The target is the bacterial UPF0250 protein PG1C_00135.

Target sequence: MDKPTLIDFPCDFPLKIMGAHADDFAQTIASVVIKHAPEFDAATMTMRPSRAGNYLALTCTVRATSQTQLDALYLELGAHPMVKVVL

Starting nanobody, numbered sequentially along its chain: EVQLVESGGGLVQAGGSLRLSCAASGFTVSSYAMYWYRQAPGKQRVVVASIYPTGFILYSNSVKGRFTISRDNAKNTVYLQMNSLKPEDTAVYYCARFDWEDQEFSEHWGQGTQVTVSS

This is the structural model for those sequences.
């Protein structure tokens, strides 16, 4: 099995999600995160604008329970039209 | 200066294999998330695979089980081994690095390497 699991589940996994500035960016991304990690508390999410204001960086720490869950979350976030990249 | 130079593309028959290389300079590949993207004619550039400093690896569903991302830290190079190639894999393949530091977002892309899969 070519699964690259160096992660001991369950764990607290920090996601950094970058996108172009939009008023509803944080709310929209939080909904995607909660879909995959229902225990995620959106009040713990942080948001930082870029210096020029063109980008937003969200940090979401999720309780990751499996590689399958984490893969699905990354793939949906990475394909989202509002998301530039997931670090 | 950050530079990414892709190589290894070419023409291959369906079912064949190619290995792409991304030679990096100006930084250490193991310290950053590294990505392979591809862009098919008339389509948006989309992520294919990523490798993170921790060793976490991610593949798009369309390539999972056929493509393997890896890195060689001694050569400061990231690889994409592509097996069981399909005509749908025809695209320009790009190596990328993204950063968020000091409230600045930056993107670093290679020039791209063409992969053409004949049926």

Every structure here is a computer model, and every effect on binding is predicted from such models rather than measured.

## Trial 1: F56Y

Does the F56Y variant bind less well than the starting design? No, it is predicted to bind better. In the binder's CDR2 loop, Phe56 rests against Leu70 and Tyr74 on a target helix. Tyrosine keeps those contacts, reaches target Ile7, and forms hydrogen bonds with the side chain of Asp71 and the backbone of Leu70 and Asp71. The added hydroxyl probably helps by finding polar partners while the ring stays in place. This variant becomes the reference, the best design so far, on which further changes are made.

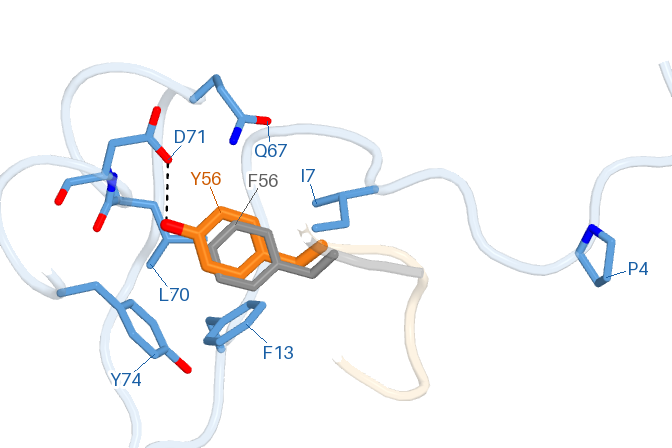
F56Y, with the old side chain in gray, the new one in orange, and target residues including Ile7, Leu70, Asp71 and Tyr74 in blue. Only one of the repeated predictions is pictured each time, with dashes for its possible hydrogen bonds; the text follows the consensus of the predictions, so the two can differ.

## Trial 2: L58D

What verdict would you give L58D? Strongly unfavourable: predicted binding falls a long way, and the change is dropped. Leu58 in CDR2 lies against Asp71, Tyr74 and Leu75 of the target helix. The variant has no reliable modelled pose, so its contacts are unknown. A plausible cause is that aspartate brings a negative charge close to both the acidic Asp71 and its hydrophobic neighbours.

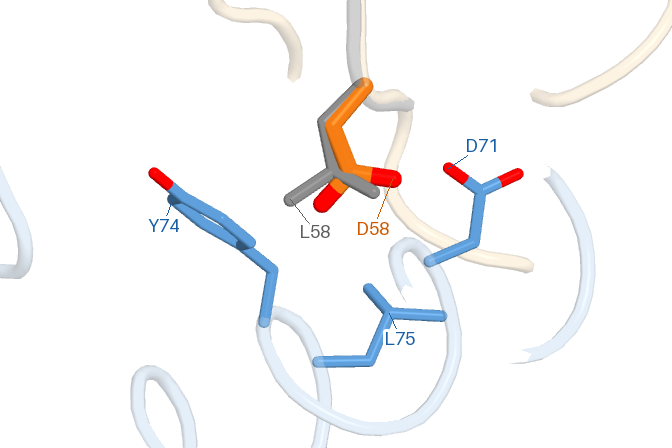
L58D laid onto the reference pose, beside target Asp71, Tyr74 and Leu75.

## Trial 3: Y56T

Does Y56T raise, lower or preserve binding? It lowers predicted binding, so Tyr56 stays. Threonine hydrogen-bonds to target Gln67 and Asp71 and still touches Tyr74, but gives up Ile7, Leu70 and the bonds to the helix backbone. Nearby, binder Thr54 gains contact with target Ile7 and Phe13, while binder Tyr52 loses its bond to Val86 and its contact with Leu87. The new contacts apparently cannot make up for the ring's reach.

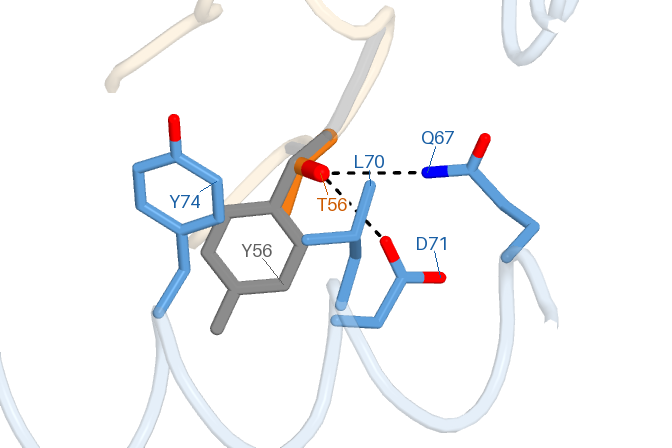
Y56T near target Gln67, Leu70, Asp71 and Tyr74, with the old binder laid onto the new pose.

## Trial 4: Y52F+F105E

Is Y52F+F105E an upgrade over the reference? No, it is a large predicted downgrade and is set aside. Phe52 in CDR2 still meets target Tyr74 and Leu87, but lacks the hydroxyl that bonded to the Val86 backbone. In CDR3, Phe105 sits among target Met18, Tyr55, Lys84 and Val85, whereas glutamate only grazes Met18 and Ser50. Binder Gln103 also loses its bond to target Pro49. Uncovering a largely hydrophobic patch is probably costly, though the effects of the two changes cannot be separated.

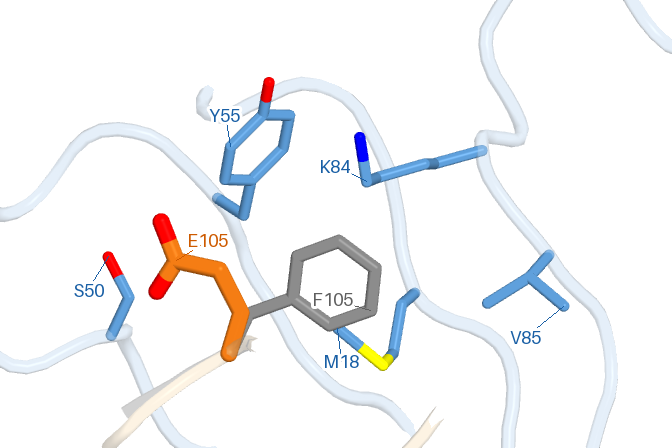
F105E among target Met18, Ser50, Tyr55, Lys84 and Val85.

## Trial 5: L58G

Does the L58G variant bind less well than the reference? No, it is predicted to bind about as well, and the reference stands. Glycine gives up leucine's contacts with the target helix, while binder Tyr52, Thr54 and Gln103 gain contacts with target Val86, Phe13 and Ser50, respectively. These may compensate, or leucine may contribute little. Either way, the trouble with aspartate seems to lie more in what it introduces than in what it removes.

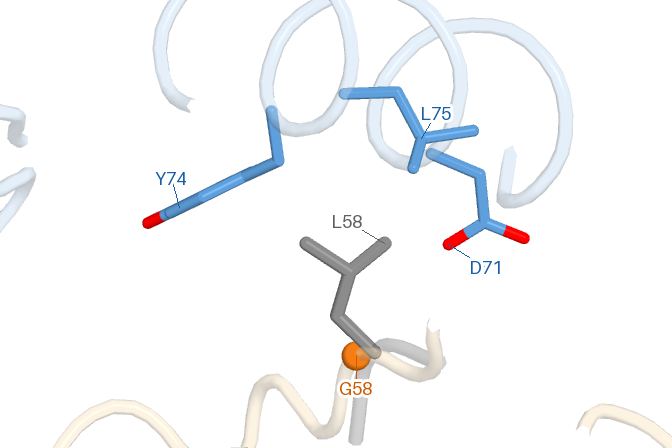
L58G beside target Asp71, Tyr74 and Leu75.

## Trial 6: Y56H

How would you judge Y56H? Unfavourable: predicted binding goes down, and tyrosine is kept. Histidine still touches target Ile7 and Leu70 and makes a hydrogen bond to Gln67, but it loses Tyr74 and the bonds to Leu70 and Asp71. A polar ring is apparently not enough, perhaps because this shorter one cannot reach where tyrosine places its hydroxyl.

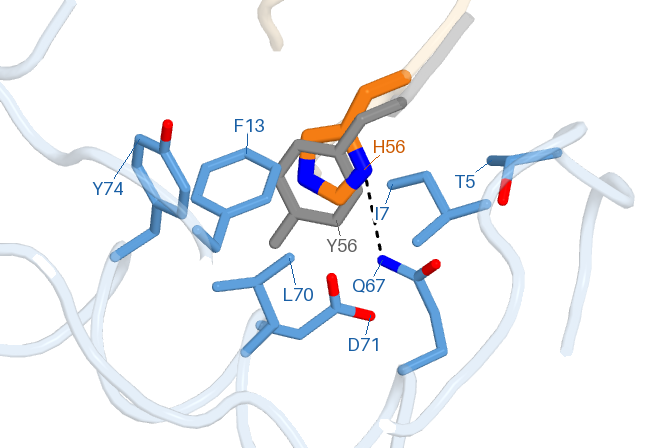
Y56H with target residues including Ile7, Gln67, Leu70, Asp71 and Tyr74.

## Trial 7: G55A

Will G55A raise, lower or preserve binding? It preserves predicted binding, leaving the reference as it is. Gly55 in CDR2 only brushes target Thr5, and alanine's methyl group settles against target Leu6. There seems to be room for a small side chain, but the added contact brings no clear benefit.

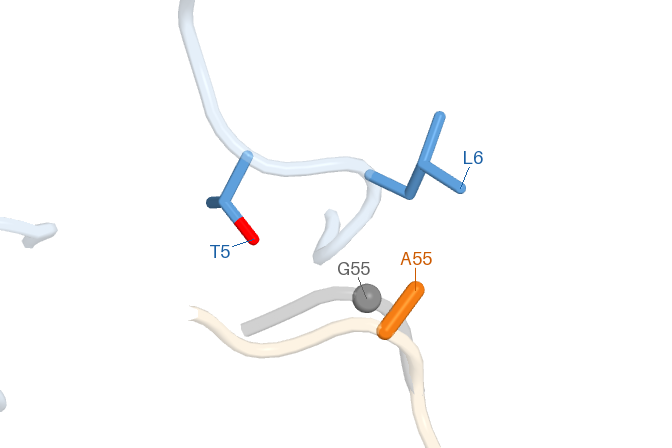
G55A next to target Thr5 and Leu6.

## Trial 8: Y56I

Is Y56I a step up from the reference? No, it is a predicted step down and is not kept. Isoleucine maintains hydrophobic contact with target Leu70 and Tyr74, but misses Ile7 and has no side-chain group for hydrogen bonding. Binder Leu58 also slips off target Leu75. Together with phenylalanine, threonine and histidine, this suggests that the site favours a long ring and a polar tip in combination.

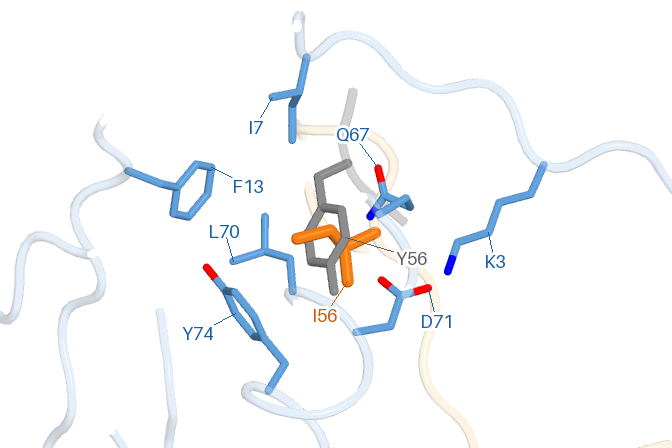
Y56I with target residues including Ile7, Leu70, Asp71 and Tyr74.

## Trial 9: Y52S+Y56V

Does the Y52S+Y56V variant bind less well than the reference? Yes, far less well in the prediction, so both tyrosines stay. In the reference, these CDR2 rings both meet target Tyr74, and each hydrogen-bonds to the target's backbone. Serine and valine are probably too short to do the same. The variant cannot be placed with confidence, however, and neither change can be assigned its share of the loss.

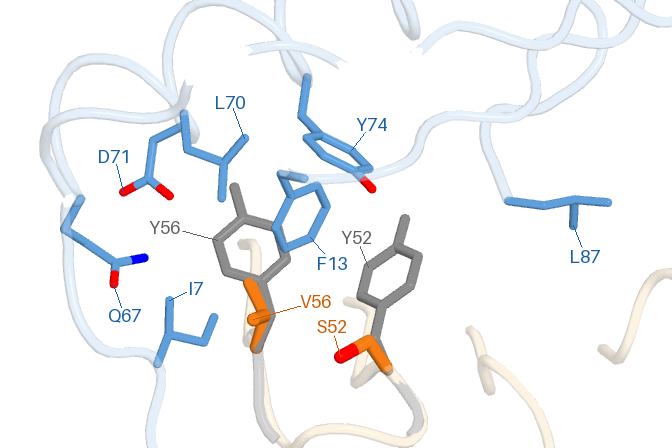
Y52S+Y56V laid onto the reference pose, near target residues including Leu70, Asp71, Tyr74 and Leu87.

## Trial 10: D102G

What verdict does D102G deserve? Neutral: predicted binding is flat, and the reference is unchanged. Asp102 in CDR3 hydrogen-bonds to target Arg51 through its own backbone, and glycine does the same. A main-chain bond can survive the removal of a side chain, which likely explains the tolerance.

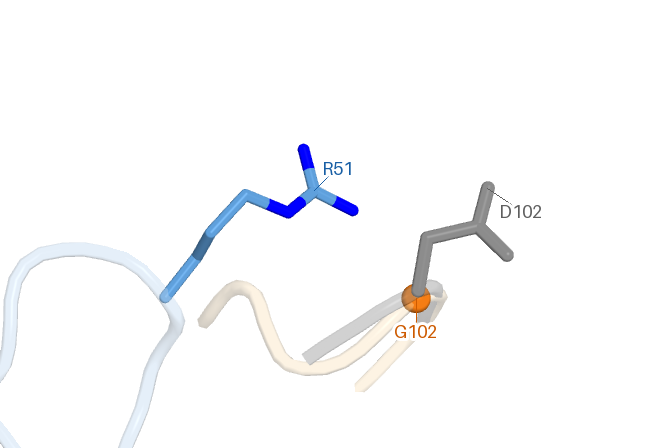
D102G beside target Arg51.

## Trial 11: Y52F+Y56G

Does Y52F+Y56G strengthen binding, weaken it or leave it alone? It greatly weakens predicted binding and is discarded. Binder Phe52 holds on to target Tyr74 but loses Leu87 and the bond to Val86, while Gly56 scarcely reaches target Asp71. The pose shifts: binder Thr54 moves against target Gln67, Leu70 and Tyr74, and binder Leu58 leaves Asp71 and Tyr74. The tyrosines together appear to set how CDR2 sits on the helix.

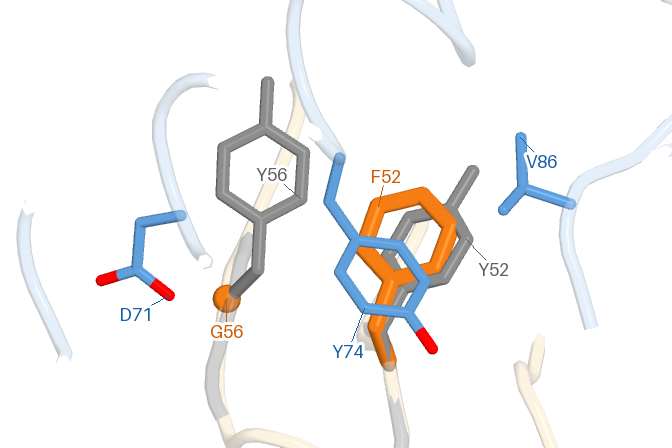
Y52F+Y56G near target Asp71, Tyr74 and Val86, with the old binder laid onto the new pose.

## Trial 12: G55S+L58K

Is G55S+L58K an upgrade? No, it is a steep predicted downgrade, and the reference stands. No dependable pose emerges, so only the old contacts offer clues. Binder Gly55 hardly meets the target and tolerates alanine, whereas Leu58 faces a partly hydrophobic stretch of helix. Lysine might seem a good partner for target Asp71, but its charge could be poorly accommodated beside Tyr74 and Leu75. A contribution from the serine cannot be excluded.

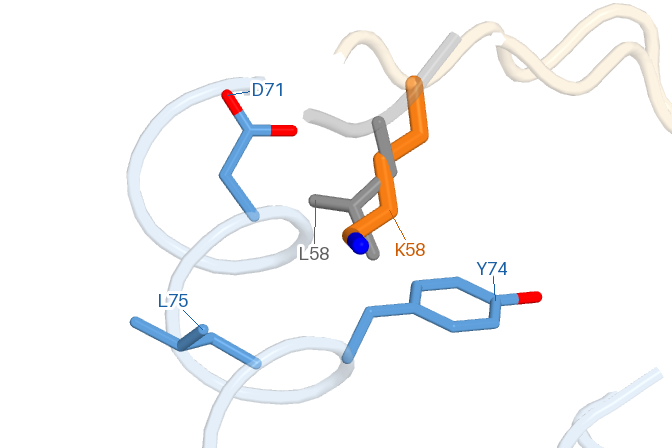
L58K beside target Asp71, Tyr74 and Leu75.

## Trial 13: T54N+D102R

Does the T54N+D102R variant bind less well than the reference? No, it is predicted to bind better, and both changes enter the new reference. In CDR2, position 54 trades a faint contact with target Thr5 for a faint one with Phe13. In CDR3, Arg102 makes the same backbone bond to target Arg51 as aspartate. The contacts do not explain the gain, and neither change can be credited alone.

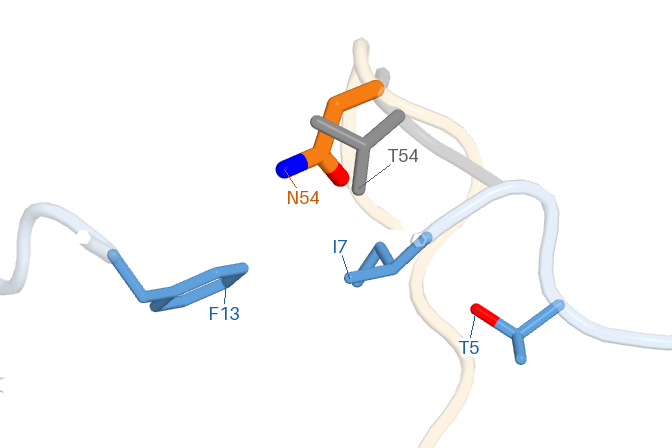
T54N near target Thr5, Ile7 and Phe13.

## Trial 14: L58H

What is your verdict on L58H? Unfavourable: computed binding drops, so Leu58 remains. Histidine touches target Asp71, Tyr74 and Leu75 just as leucine does, and even adds a hydrogen bond to the Asp71 backbone. Shielding a polar ring from water may cost more than that bond returns. This would fit the position as a whole, where glycine is tolerated but the variants with polar or charged side chains all fare worse.

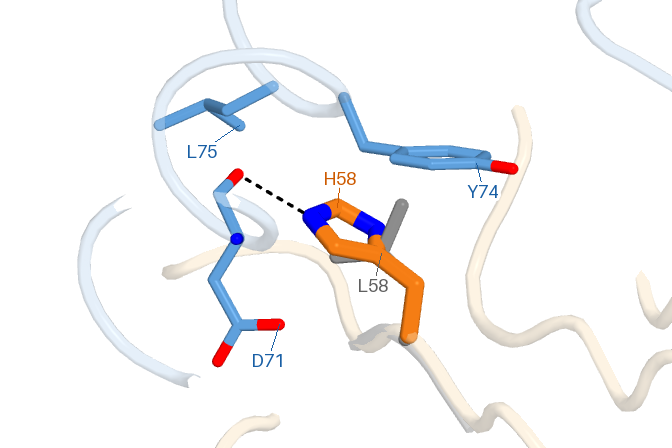
L58H against target Asp71, Tyr74 and Leu75.

## Trial 15: Y59R

Would Y59R raise, lower or preserve binding? It lowers binding in the model and is not adopted. Tyr59 in CDR2 only skims target Leu75, while arginine forms a salt bridge with target Asp2. The contacts do not account for the loss. Possibly a bridge to the end of a chain, often a mobile region, is worth little, or the tyrosine helps support its own loop.

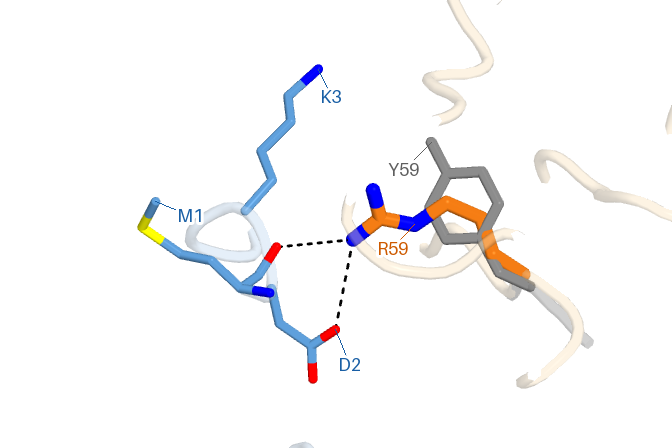
Y59R near target Met1, Asp2 and Lys3.

## Trial 16: W100L

Does W100L improve on the reference? No, it is a predicted downgrade, and tryptophan stays. Trp100 in CDR3 spreads across target Lys16, Met18, Arg48, Pro49, Ser50 and Ala57. Leucine retains only Met18, and binder Gln103 loses its bond to the Pro49 backbone. Hydrophobic character alone seems insufficient here, since a broad, flat ring can cover surface that a smaller branched side chain cannot.

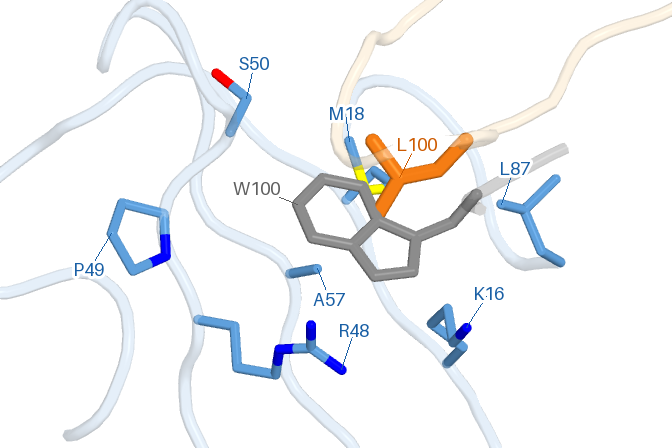
W100L among target residues including Lys16, Met18, Arg48, Pro49, Ser50 and Ala57.

## Trial 17: Q103Y

Does the Q103Y variant bind less well than the reference? No, it is expected to bind about as well, and the reference keeps Gln103. Tyrosine at this CDR3 position gives up the hydrogen bond to the target's Pro49 backbone and leans on Arg48 instead. The main-chain bond with target Arg51 survives, and the side-chain interactions appear to be a roughly even trade.

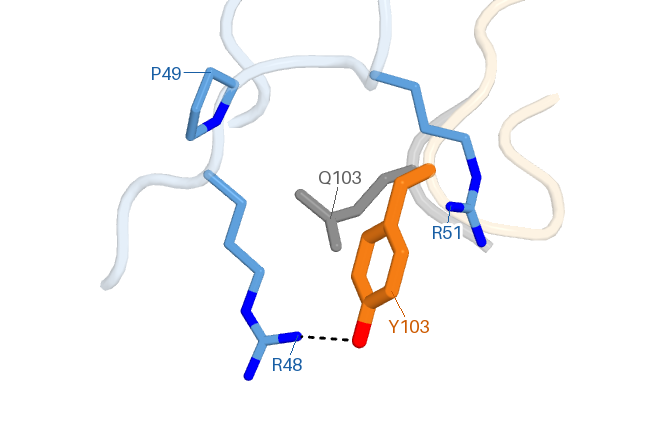
Q103Y beside target Arg48, Pro49 and Arg51.

## Trial 18: E104T

How would you rate E104T? Neutral: predicted binding holds level, and the change is not carried forward. Glu104 in CDR3 forms a salt bridge with target Arg51, which threonine hardly reaches. Charged groups at a protein's surface are often well satisfied by water, which may be why this pairing can go at little cost.

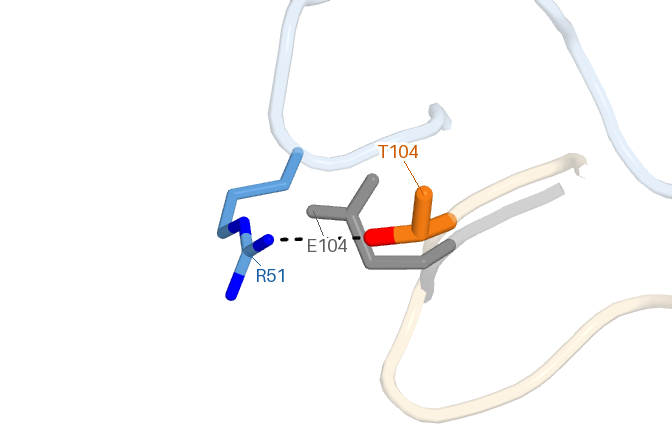
E104T beside target Arg51.

## Trial 19: D99S

Does D99S raise, lower or preserve binding? It raises predicted binding, and the variant becomes the reference. Aspartate and serine at this CDR3 position both make only glancing contact with target Leu87, so the contacts offer no explanation. One possibility is that removing a negative charge helps near Leu87, which ends the target chain as modelled and may carry a free carboxylate.

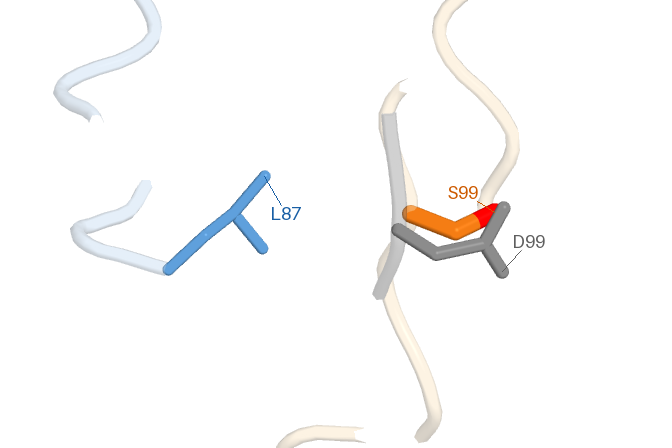
D99S near target Leu87.

## The resulting design

The best design overall carries T54N+F56Y+D99S+D102R. It is predicted to bind far better than the starting nanobody, and its interface is modelled with confidence.

Final sequence: EVQLVESGGGLVQAGGSLRLSCAASGFTVSSYAMYWYRQAPGKQRVVVASIYPNGYILYSNSVKGRFTISRDNAKNTVYLQMNSLKPEDTAVYYCARFSWERQEFSEHWGQGTQVTVSS

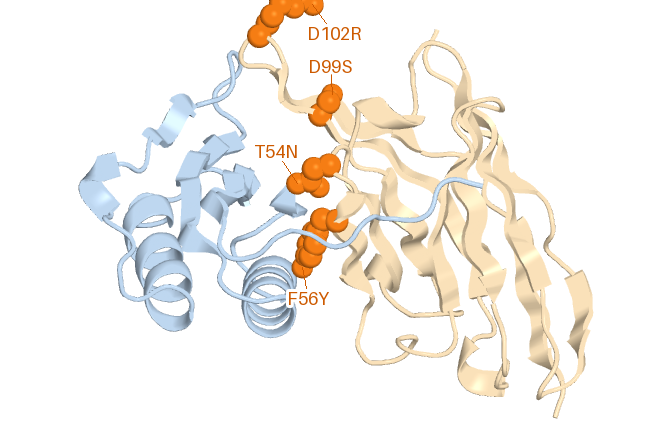
The whole final complex, with the target in pale blue, the binder in pale orange, and side chains that differ from the start as orange spheres.

What, then, does this target want from a binder? The predictions favour large aromatic side chains in two areas. In CDR2, Tyr56 covers target Ile7, Leu70 and Tyr74 while hydrogen-bonding to Asp71, and Tyr52 links the helix to the strand at Val86 and Leu87. In CDR3, Trp100 and Phe105 cover the surface around target Met18. Single changes support Tyr56 and Trp100, whereas the case for Tyr52 and Phe105 rests on paired changes. Binder Tyr35 and Phe98 also touch target Val85, and binder Lys64 and Glu107 form salt bridges with target Asp71 and Lys84, though their importance is untested.

The predictions also favour serine over aspartate at binder position 99, and Asn54 together with Arg102, for reasons the contacts leave open. Positions 102 to 104 tolerate the side chains tried, probably because the loop holds target Arg51 through its backbone. Position 58 accepts leucine or glycine. The things to avoid, by these predictions, are polar or charged side chains at 58, arginine at 59, and smaller replacements for the aromatic residues that carry the interface, even when a replacement offers a new hydrogen bond or salt bridge.